The target is a Roadblock/LAMTOR2 domain-containing protein from a Euryarchaeota archaeon, and the binder is a 116-residue nanobody.

Target sequence: MLSNIIGDLVDGDSIVAAALINPDGFTIERTSIDLRPNDLMSLFDLTEDADIVSILTTDFTVTRRKFTTGHLVIIQSPKNANIGKARLRLEQSCALIENYL

Starting nanobody: EVQLVESGGGLVQAGGSLRLSCAASGSTSGMRSTGWYRQAPGKQRVVVASITSGGSTKYSNSVKGRFTISRDNAKNTVYLQMNSLKPEDTAVYYCWLYLWDNIQYWGQGTQVTVSS

Predicted structure:
């Protein structure tokens, strides 16, 4: 049984899906089969290098958080979600997530 | 809060020109950069052109010398002048706006089709 490192991020409100990617680019955990980390990762190849970046489109919102270990967490939020709440929830969980990395 | 609306796409013959526009509504205070991505069928999105708040521009190698990015700050609009169009330029063109809060806004895209 794999650890549920990122499952507590999903609240059904500001965060509806999450994925954890290792430094080699492989998805090691995801909360939904519908979250396709490889497709979402390519969106962030075109952003500036920052620890946390959000992309808001007309259809969805995704946020990527880089960890010092080289791991990435990607969260998906509904179109009309409070992105500030989602980013805060992710940042508040970072210390716990890091313990498993 | 910020909405981006692209326009100016369409069907054009090879060698022709198009001018894309991207109008921003809402606050654009604290803009860091803006620009255009494109995505051709079955391909990954790639940066076409960008312009920073200080006016610095960058272009992909495939469009240098043919495309020009510019801004009209009074209208909150960024433009992409596309000259000498080739069939390889066929794609959906998306504009983006990147602000100080590390949020990047994308529009819905506008289709550009270049026929031979």
């Amino acid at each position: 049984m794999l650890s549920n490192i990122i499952g507590d991020l999903v609240d059904g409100d500001s965060i509806v899906a999450a994925a954890l990617i290792n430094p080699d680019g492989f998805t090691i955990e995801r909360t939904s089969i519908d979250l396709r980390p490889n497709d979402l990762m390519s969106l962030f190849d075109l952003t500036e290098d920052a620890d946390i970046v959000s992309i808001l489109t007309t259809d969805f919102t995704v946020t990527r958080r880089k960890f010092t270990t080289g791991h990435l967490v990607i969260i998906q939020s509904p179109k009309n979600a409070n992105i500030g709440k989602a980013r805060l929830r992710l940042e508040q969980s970072c210390a716990l997530i890091e313990n498993y990395l | 809060e910020v909405q981006l609306v692209e326009s100016g796409g369409g069907l054009v013959q090879a060698g022709g020109s198009l001018r894309l526009s991207c109008a921003a509504s809402g606050s654009t205070s604290g803009m860091r950069s803006t620009g255009w991505y494109r995505q051709a069928p079955g391909k990954q999105r790639v940066v076409v052109a960008s312009i920073t708040s200080g006016g610095s521009t960058k272009y992909s190698n495939s469009v240098k010398g043919r495309f020009t990015i510019s801004r009209d700050n009074a209208k909150n609009t960024v433009y992409l002048q596309m000259n000498s169009l080739k069939p390889e330029d066929t794609a959906v063109y998306y504009c983006w706006l990147y602000l100080w809060d590390n949020i990047q806004y994308w529009g819905q895209g506008t289709q550009v089709t270049v026929s031979s």

Residues are numbered sequentially along each chain, not by an antibody scheme. The target's site centers on a strand running from Ile52 to Leu56. Around it lie the loop residues Leu46, Thr47, Glu48 and Thr58, and the helix residues Leu43 and Arg87.

The starting nanobody pairs with this strand through backbone hydrogen bonds from Asn102 and Gln104 in CDR3, its third binding loop, and from framework Trp106. Each round mutates the best design so far, called the baseline. All structures and outcomes here are computed predictions, untested by experiment.

Problem: True or false: Ser33Arg in CDR1 with Tyr98Arg in CDR3 costs the nanobody some predicted binding.

Solution: True, and the predicted loss is large. Binder Ser33 has no steady target contact, while Tyr98 rests against target Glu48. Arginines might seem good company for a glutamate, yet the mutant has no reliable bound position, and neither mutation can be blamed alone.

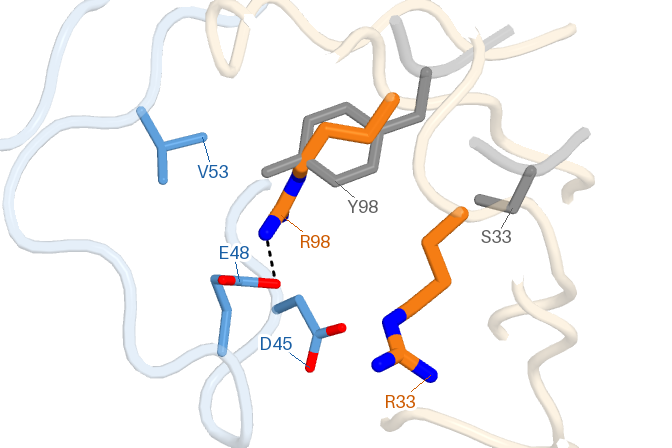
Tyr98Arg and Ser33Arg near target Asp45, Glu48 and Val53, with old side chains in gray, new ones in orange and target residues in blue. Dashes in these pictures mark polar contacts in a single prediction; some don't hold up in repeat predictions, and the text doesn't count them.

Problem: Do Tyr98His and Gln104Asn, both in CDR3, leave modelled binding intact?

Solution: No, they badly impair it in the model. In the baseline, Tyr98 meets target Glu48, and Gln104 lies against target Ile55 while pairing with the backbone of Ser54 and Leu56. The smaller replacements may lack the reach, but the complex is too uncertain to tell.

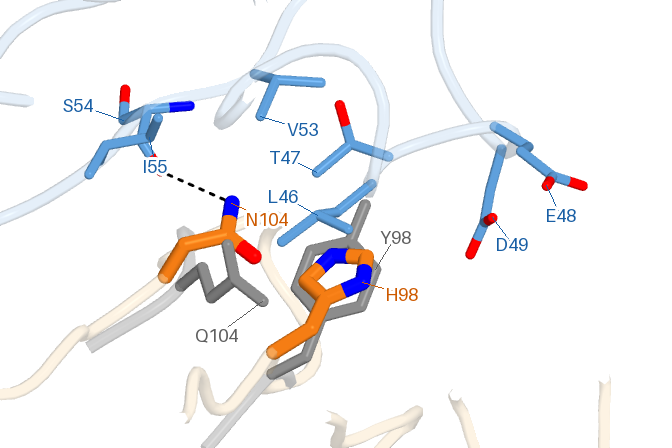
Gln104Asn and Tyr98His with target Glu48, Ser54 and Ile55.

Problem: How do Ser33Asp and Gln104Leu affect predicted affinity?

Solution: Predicted affinity increases, and both mutations join the baseline. Binder Leu104 keeps the backbone bonds and the contact with target Ile55, and adds Leu46 and Thr47. Binder Tyr98 and Ile103 pick up target Val53 and Ser54 respectively, while Trp106 lets go of Ile55. Leucine plausibly suits this largely nonpolar patch better than glutamine, although Asp33 may contribute even without a steady contact.

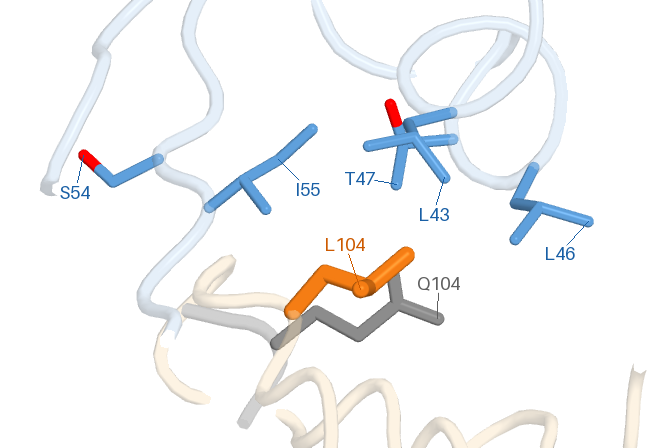
Gln104Leu among target Leu46, Thr47 and Ile55.

Problem: True or false: Tyr105Met in CDR3 weakens computed binding.

Solution: False; computed binding improves, and Met105 is carried forward. Both side chains lean on target Leu56. Nearby, binder Asn102 gains contact with target Val53 and Trp106 with Leu46, while Ile103 loses Ser54. Flexible methionine may let the loop settle more comfortably than a rigid ring does.

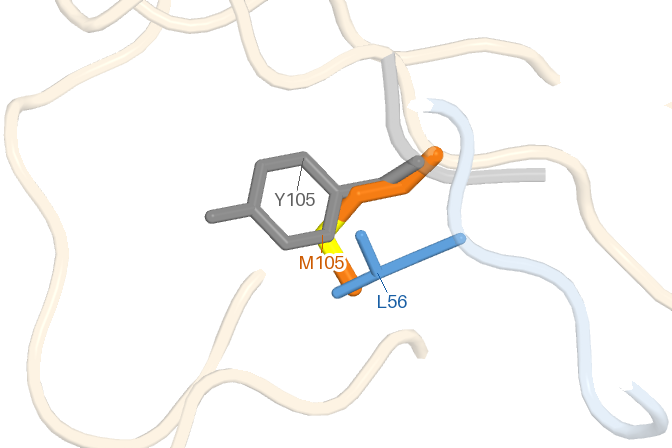
Tyr105Met beside target Leu56.

Problem: Does Trp96Phe in CDR3 preserve predicted binding?

Solution: No, predicted binding falls sharply, so Trp96 stays. Either ring touches target Leu46, so the contacts do not explain the drop. The larger indole may fill the space better or support the loop.

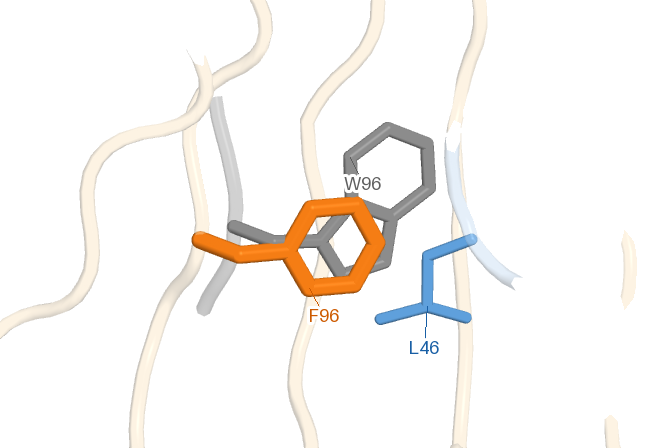
Trp96Phe beside target Leu46.

Problem: What do Asn102Gln and Leu104Arg do to modelled affinity?

Solution: Modelled affinity decreases greatly, and no dependable complex emerges. Baseline Asn102 touches target Val53 and hydrogen-bonds with Ile52, Ser54 and Arg87. A longer side chain could disturb that arrangement, and arginine would bring a charge where Leu104 meets target Leu46 and Ile55. Both mutations are dropped.

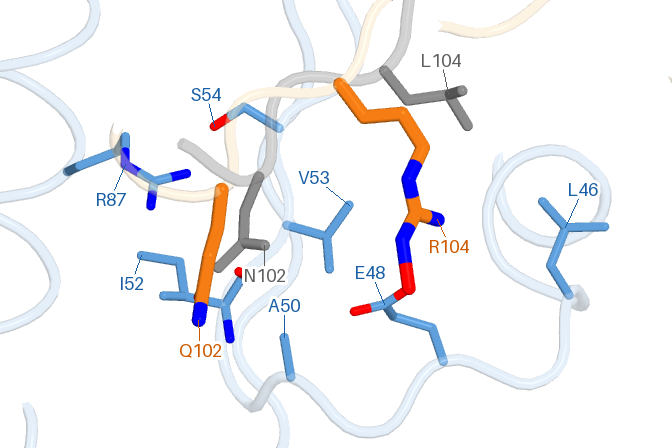
Leu104Arg and Asn102Gln with target Leu46, Ile52, Val53 and Arg87.

Problem: True or false: Tyr98Leu gives up some predicted binding.

Solution: True, predicted binding weakens, and the baseline keeps tyrosine. Binder Tyr98 now sits against target Thr47, and leucine does too. The partner is unchanged, so a benefit from tyrosine's broad ring or hydroxyl is only an inference.

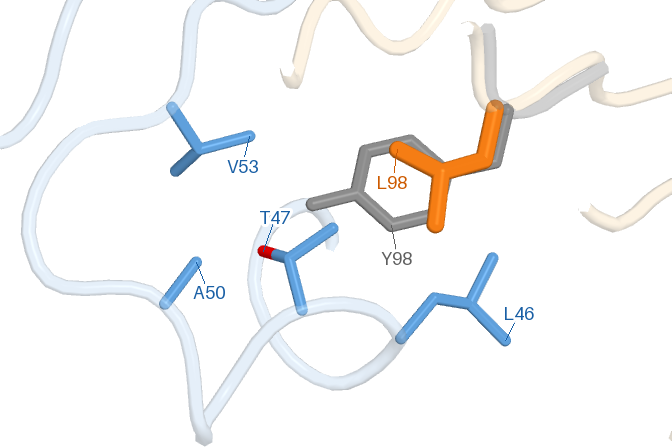
Tyr98Leu near target Leu46, Thr47 and Val53.

Problem: Do Ile103Arg and Leu104Ile in CDR3 leave computed binding intact?

Solution: No, computed binding is severely impaired, and the nanobody's placement becomes uncertain. Baseline Ile103 covers target Leu56, a nonpolar contact that arginine probably serves poorly. Isoleucine also reshapes the side chain facing target Leu46, Thr47 and Ile55, so this round alone cannot divide the blame.

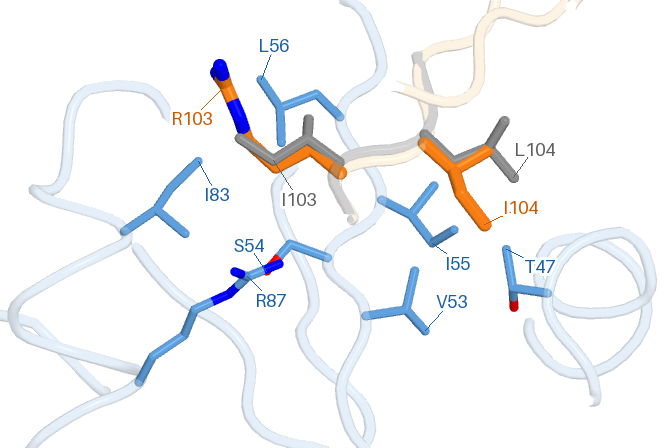
Leu104Ile and Ile103Arg, laid onto the earlier design's pose, with target Ile55, Leu56, Ile83 and Arg87.

Problem: How does Leu104Phe change expected affinity?

Solution: Expected affinity drops steeply. Binder Leu104 fits against target Leu46, Thr47 and Ile55, whereas phenylalanine yields no convincing bound arrangement. Both are hydrophobic, which suggests that the ring is too bulky or too flat to fit while the backbones stay paired.

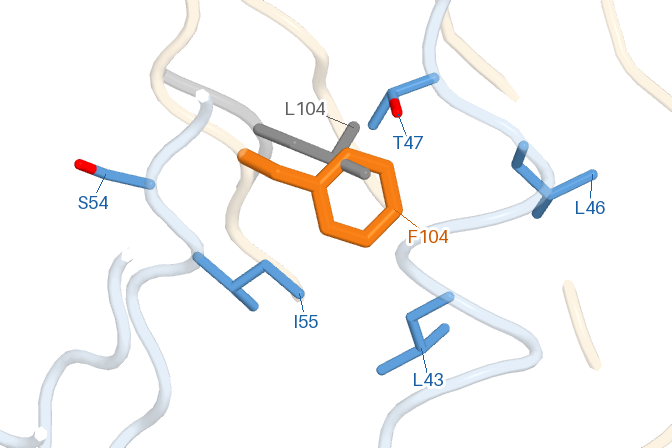
Leu104Phe among target Leu43, Leu46, Thr47 and Ile55.

Problem: True or false: Leu104Ile on its own reduces predicted binding.

Solution: True, some predicted binding is lost. Isoleucine retains the backbone bonds and the contacts with target Leu46 and Ile55, but trades Thr47 for Val53. The two side chains are the same size, so the branch point seems to matter. The loss is milder than when Ile103Arg comes along, implying that the arginine does harm of its own.

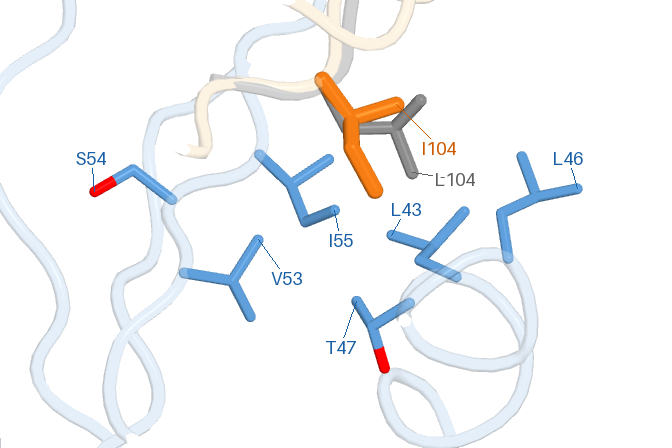
Leu104Ile with target Leu46, Thr47, Val53 and Ile55.

Problem: Does modelled binding hold up under Ile103Val with Leu104Ile?

Solution: No, modelled binding declines, and the baseline stands. Binder Val103 still reaches target Leu56, Ile104 keeps leucine's partners and adds Val53, and Trp106 regains Ile55. Extra contacts need not mean a better fit. Leu104Ile is already unfavorable alone, so valine's effect is unclear.

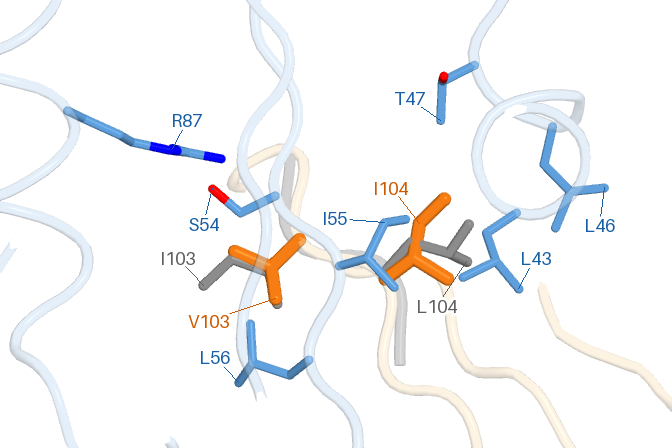
Leu104Ile and Ile103Val with target Leu46, Thr47, Ile55 and Leu56.

Problem: What is the effect of Asn102Ile and Ile103Gln on predicted affinity?

Solution: Predicted affinity decreases heavily, leaving no trustworthy complex to inspect. Isoleucine cannot reproduce the side-chain hydrogen bond from binder Asn102 to the backbone of target Ile52, and glutamine puts a polar group where Ile103 meets target Leu56. Either could be responsible.

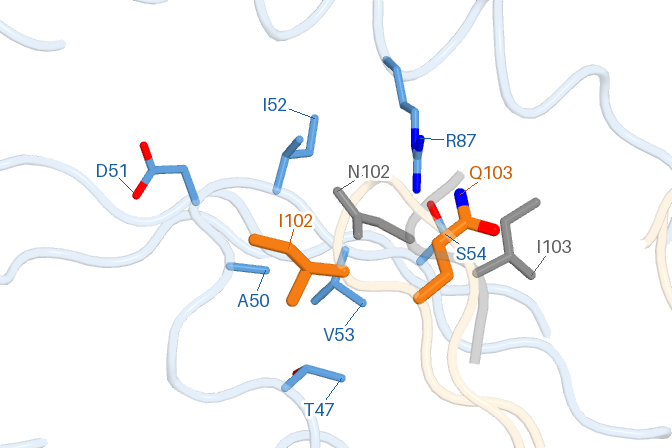
Asn102Ile and Ile103Gln, laid onto the earlier design's pose, with target Ile52, Val53, Ser54 and Arg87.

Problem: True or false: Leu104Trp costs the nanobody computed binding.

Solution: True, and the computed cost is large. Leucine's fit against target Leu46, Thr47 and Ile55 gives way to a poorly defined complex. As with phenylalanine, the likeliest reading is that this patch has little room for an aromatic ring.

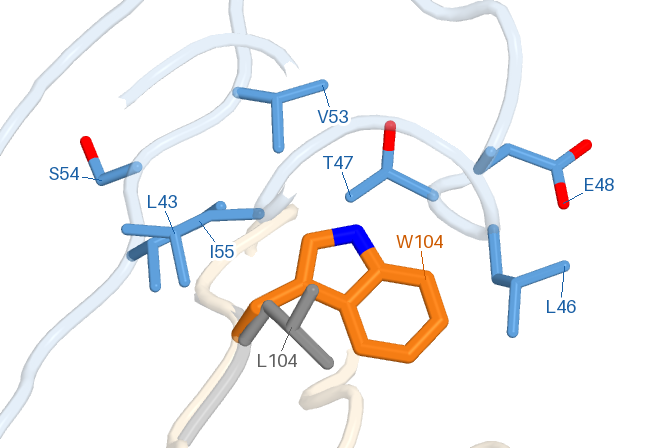
Leu104Trp among target Leu46, Thr47, Val53 and Ile55.

Problem: Do Asp101Asn and Met105Tyr in CDR3 leave predicted binding intact?

Solution: No, predicted binding suffers greatly. Binder residue 101 still hydrogen-bonds to target Arg87 through its backbone, and 105 still touches Leu56, but Asn102 loses target Val53 and Trp106 loses Leu46. Restoring tyrosine undoes an earlier gain, and removing a negative charge near Arg87 may add to the cost.

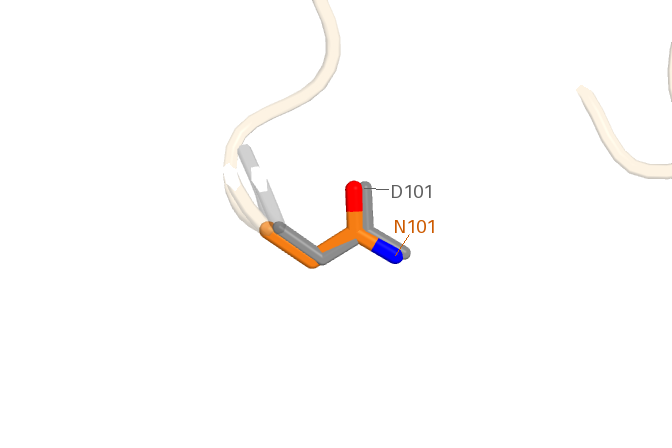
Asp101Asn, with no target residue close enough to be drawn.

Problem: How does modelled affinity respond to Asn102Thr and Met105Val?

Solution: Modelled affinity falls a long way. Binder Thr102 adds a hydrogen bond to target Arg87 but gives up Ile52 and Val53, while Val105 stays on Leu56. Binder Asp101 also loses its bond to Arg87, and Trp106 its contact with Leu46. Both new side chains branch near the backbone, which may shift the loop.

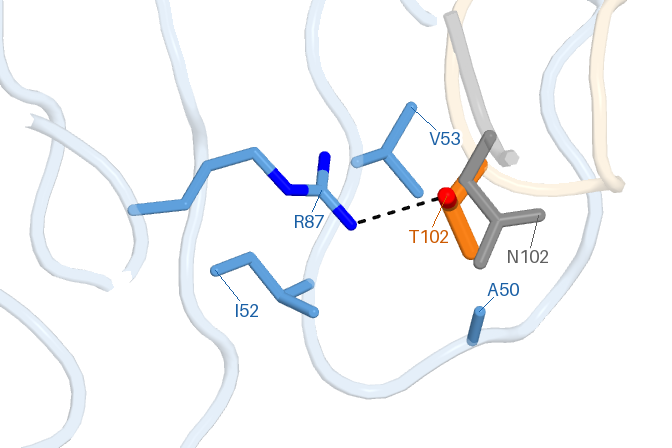
Asn102Thr near target Ile52, Val53 and Arg87.

Problem: True or false: Asn102Ala sacrifices some predicted binding.

Solution: False; predicted binding is about the same, and the baseline is unchanged. Alanine loses the side-chain bond to target Ile52 but still touches Val53, and its backbone still bonds to Ser54 and Arg87. The asparagine amide therefore appears dispensable.

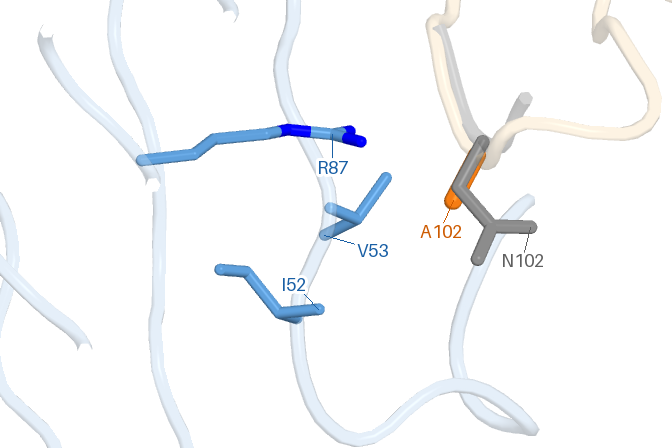
Asn102Ala near target Ile52, Val53 and Arg87.

Problem: Do Met31Leu in CDR1 and Asn102Asp preserve computed binding?

Solution: Yes, and computed binding improves, so both enter the baseline. Binder residue 31 has no steady target contact before or after. Asp102 drops the bond to target Ile52 but keeps Val53, Ser54 and Arg87, whose positive charge it may complement. Binder Tyr98 now touches target Glu48 and hydrogen-bonds to its backbone, although binder Asp33 comes close to that residue's like charge. Neither mutation can claim the gain alone.

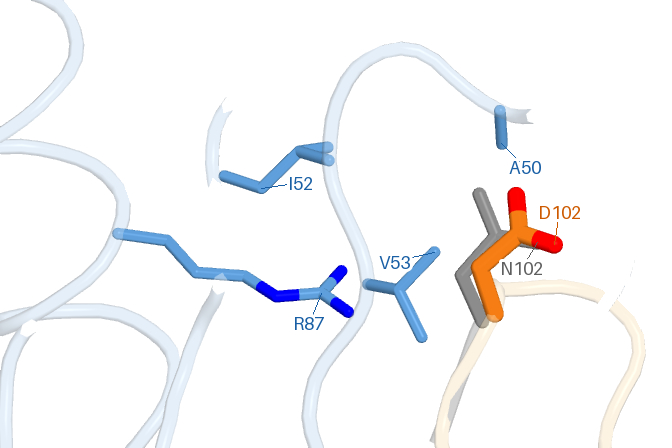
Asn102Asp near target Ile52, Val53 and Arg87.

Problem: What does Tyr98Asp do to predicted affinity?

Solution: Predicted affinity plunges, no clear binding mode remains, and Tyr98 is kept. Tyrosine lies against target Thr47 and Glu48 and bonds to the latter's backbone. Aspartate is much shorter, and its charge is probably repelled by Glu48.

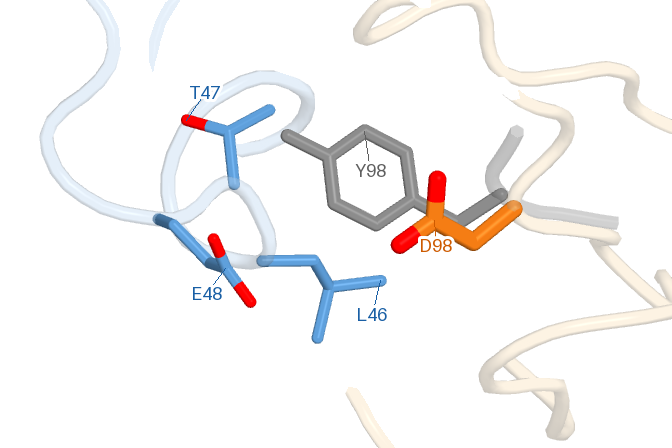
Tyr98Asp near target Leu46, Thr47 and Glu48.

The best design overall carries Met31Leu, Ser33Asp, Asn102Asp, Gln104Leu and Tyr105Met. It is predicted to bind far better than the starting nanobody, with a confidently modelled interface.

Final nanobody: EVQLVESGGGLVQAGGSLRLSCAASGSTSGLRDTGWYRQAPGKQRVVVASITSGGSTKYSNSVKGRFTISRDNAKNTVYLQMNSLKPEDTAVYYCWLYLWDDILMWGQGTQVTVSS

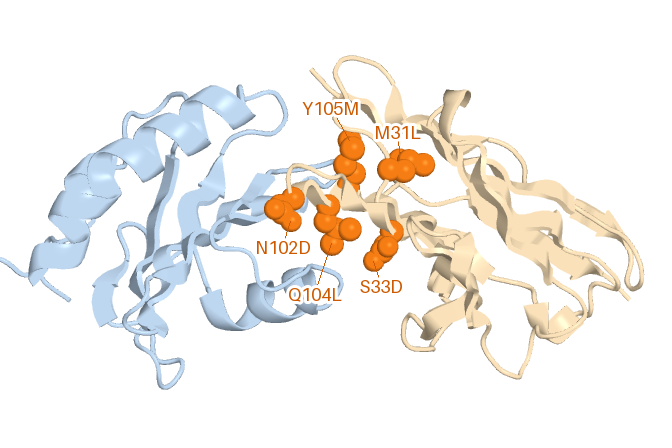
The whole final complex, with the target in pale blue, the binder in pale orange and side chains that differ from the start as orange spheres.

For this target, the predictions favor a binder that pairs backbone to backbone with target Ser54 and Leu56, here through binder positions 102, 104 and 106, and surrounds that pairing with well-fitted nonpolar side chains. Leucine is preferred at 104, against target Thr47 and Ile55. Binder Ile103 and Met105 cover target Leu56, while Trp96, Trp106 and framework Tyr37 gather around target Leu46.

At the polar edges, the predictions favor tyrosine at binder position 98, facing target Thr47 and Glu48, and a small residue at 102. The best design has aspartates at both 101 and 102, near target Arg87, though the value of their charge is never isolated.

The single mutations to avoid are an aromatic ring or isoleucine at binder position 104, phenylalanine at 96, and leucine or aspartate at 98. Arginine at 103 also looks harmful, and arginine at 98 or 104 is suspect, though seen only alongside other mutations. Along this strand, the predictions reward a side chain's shape as well as its hydrophobicity.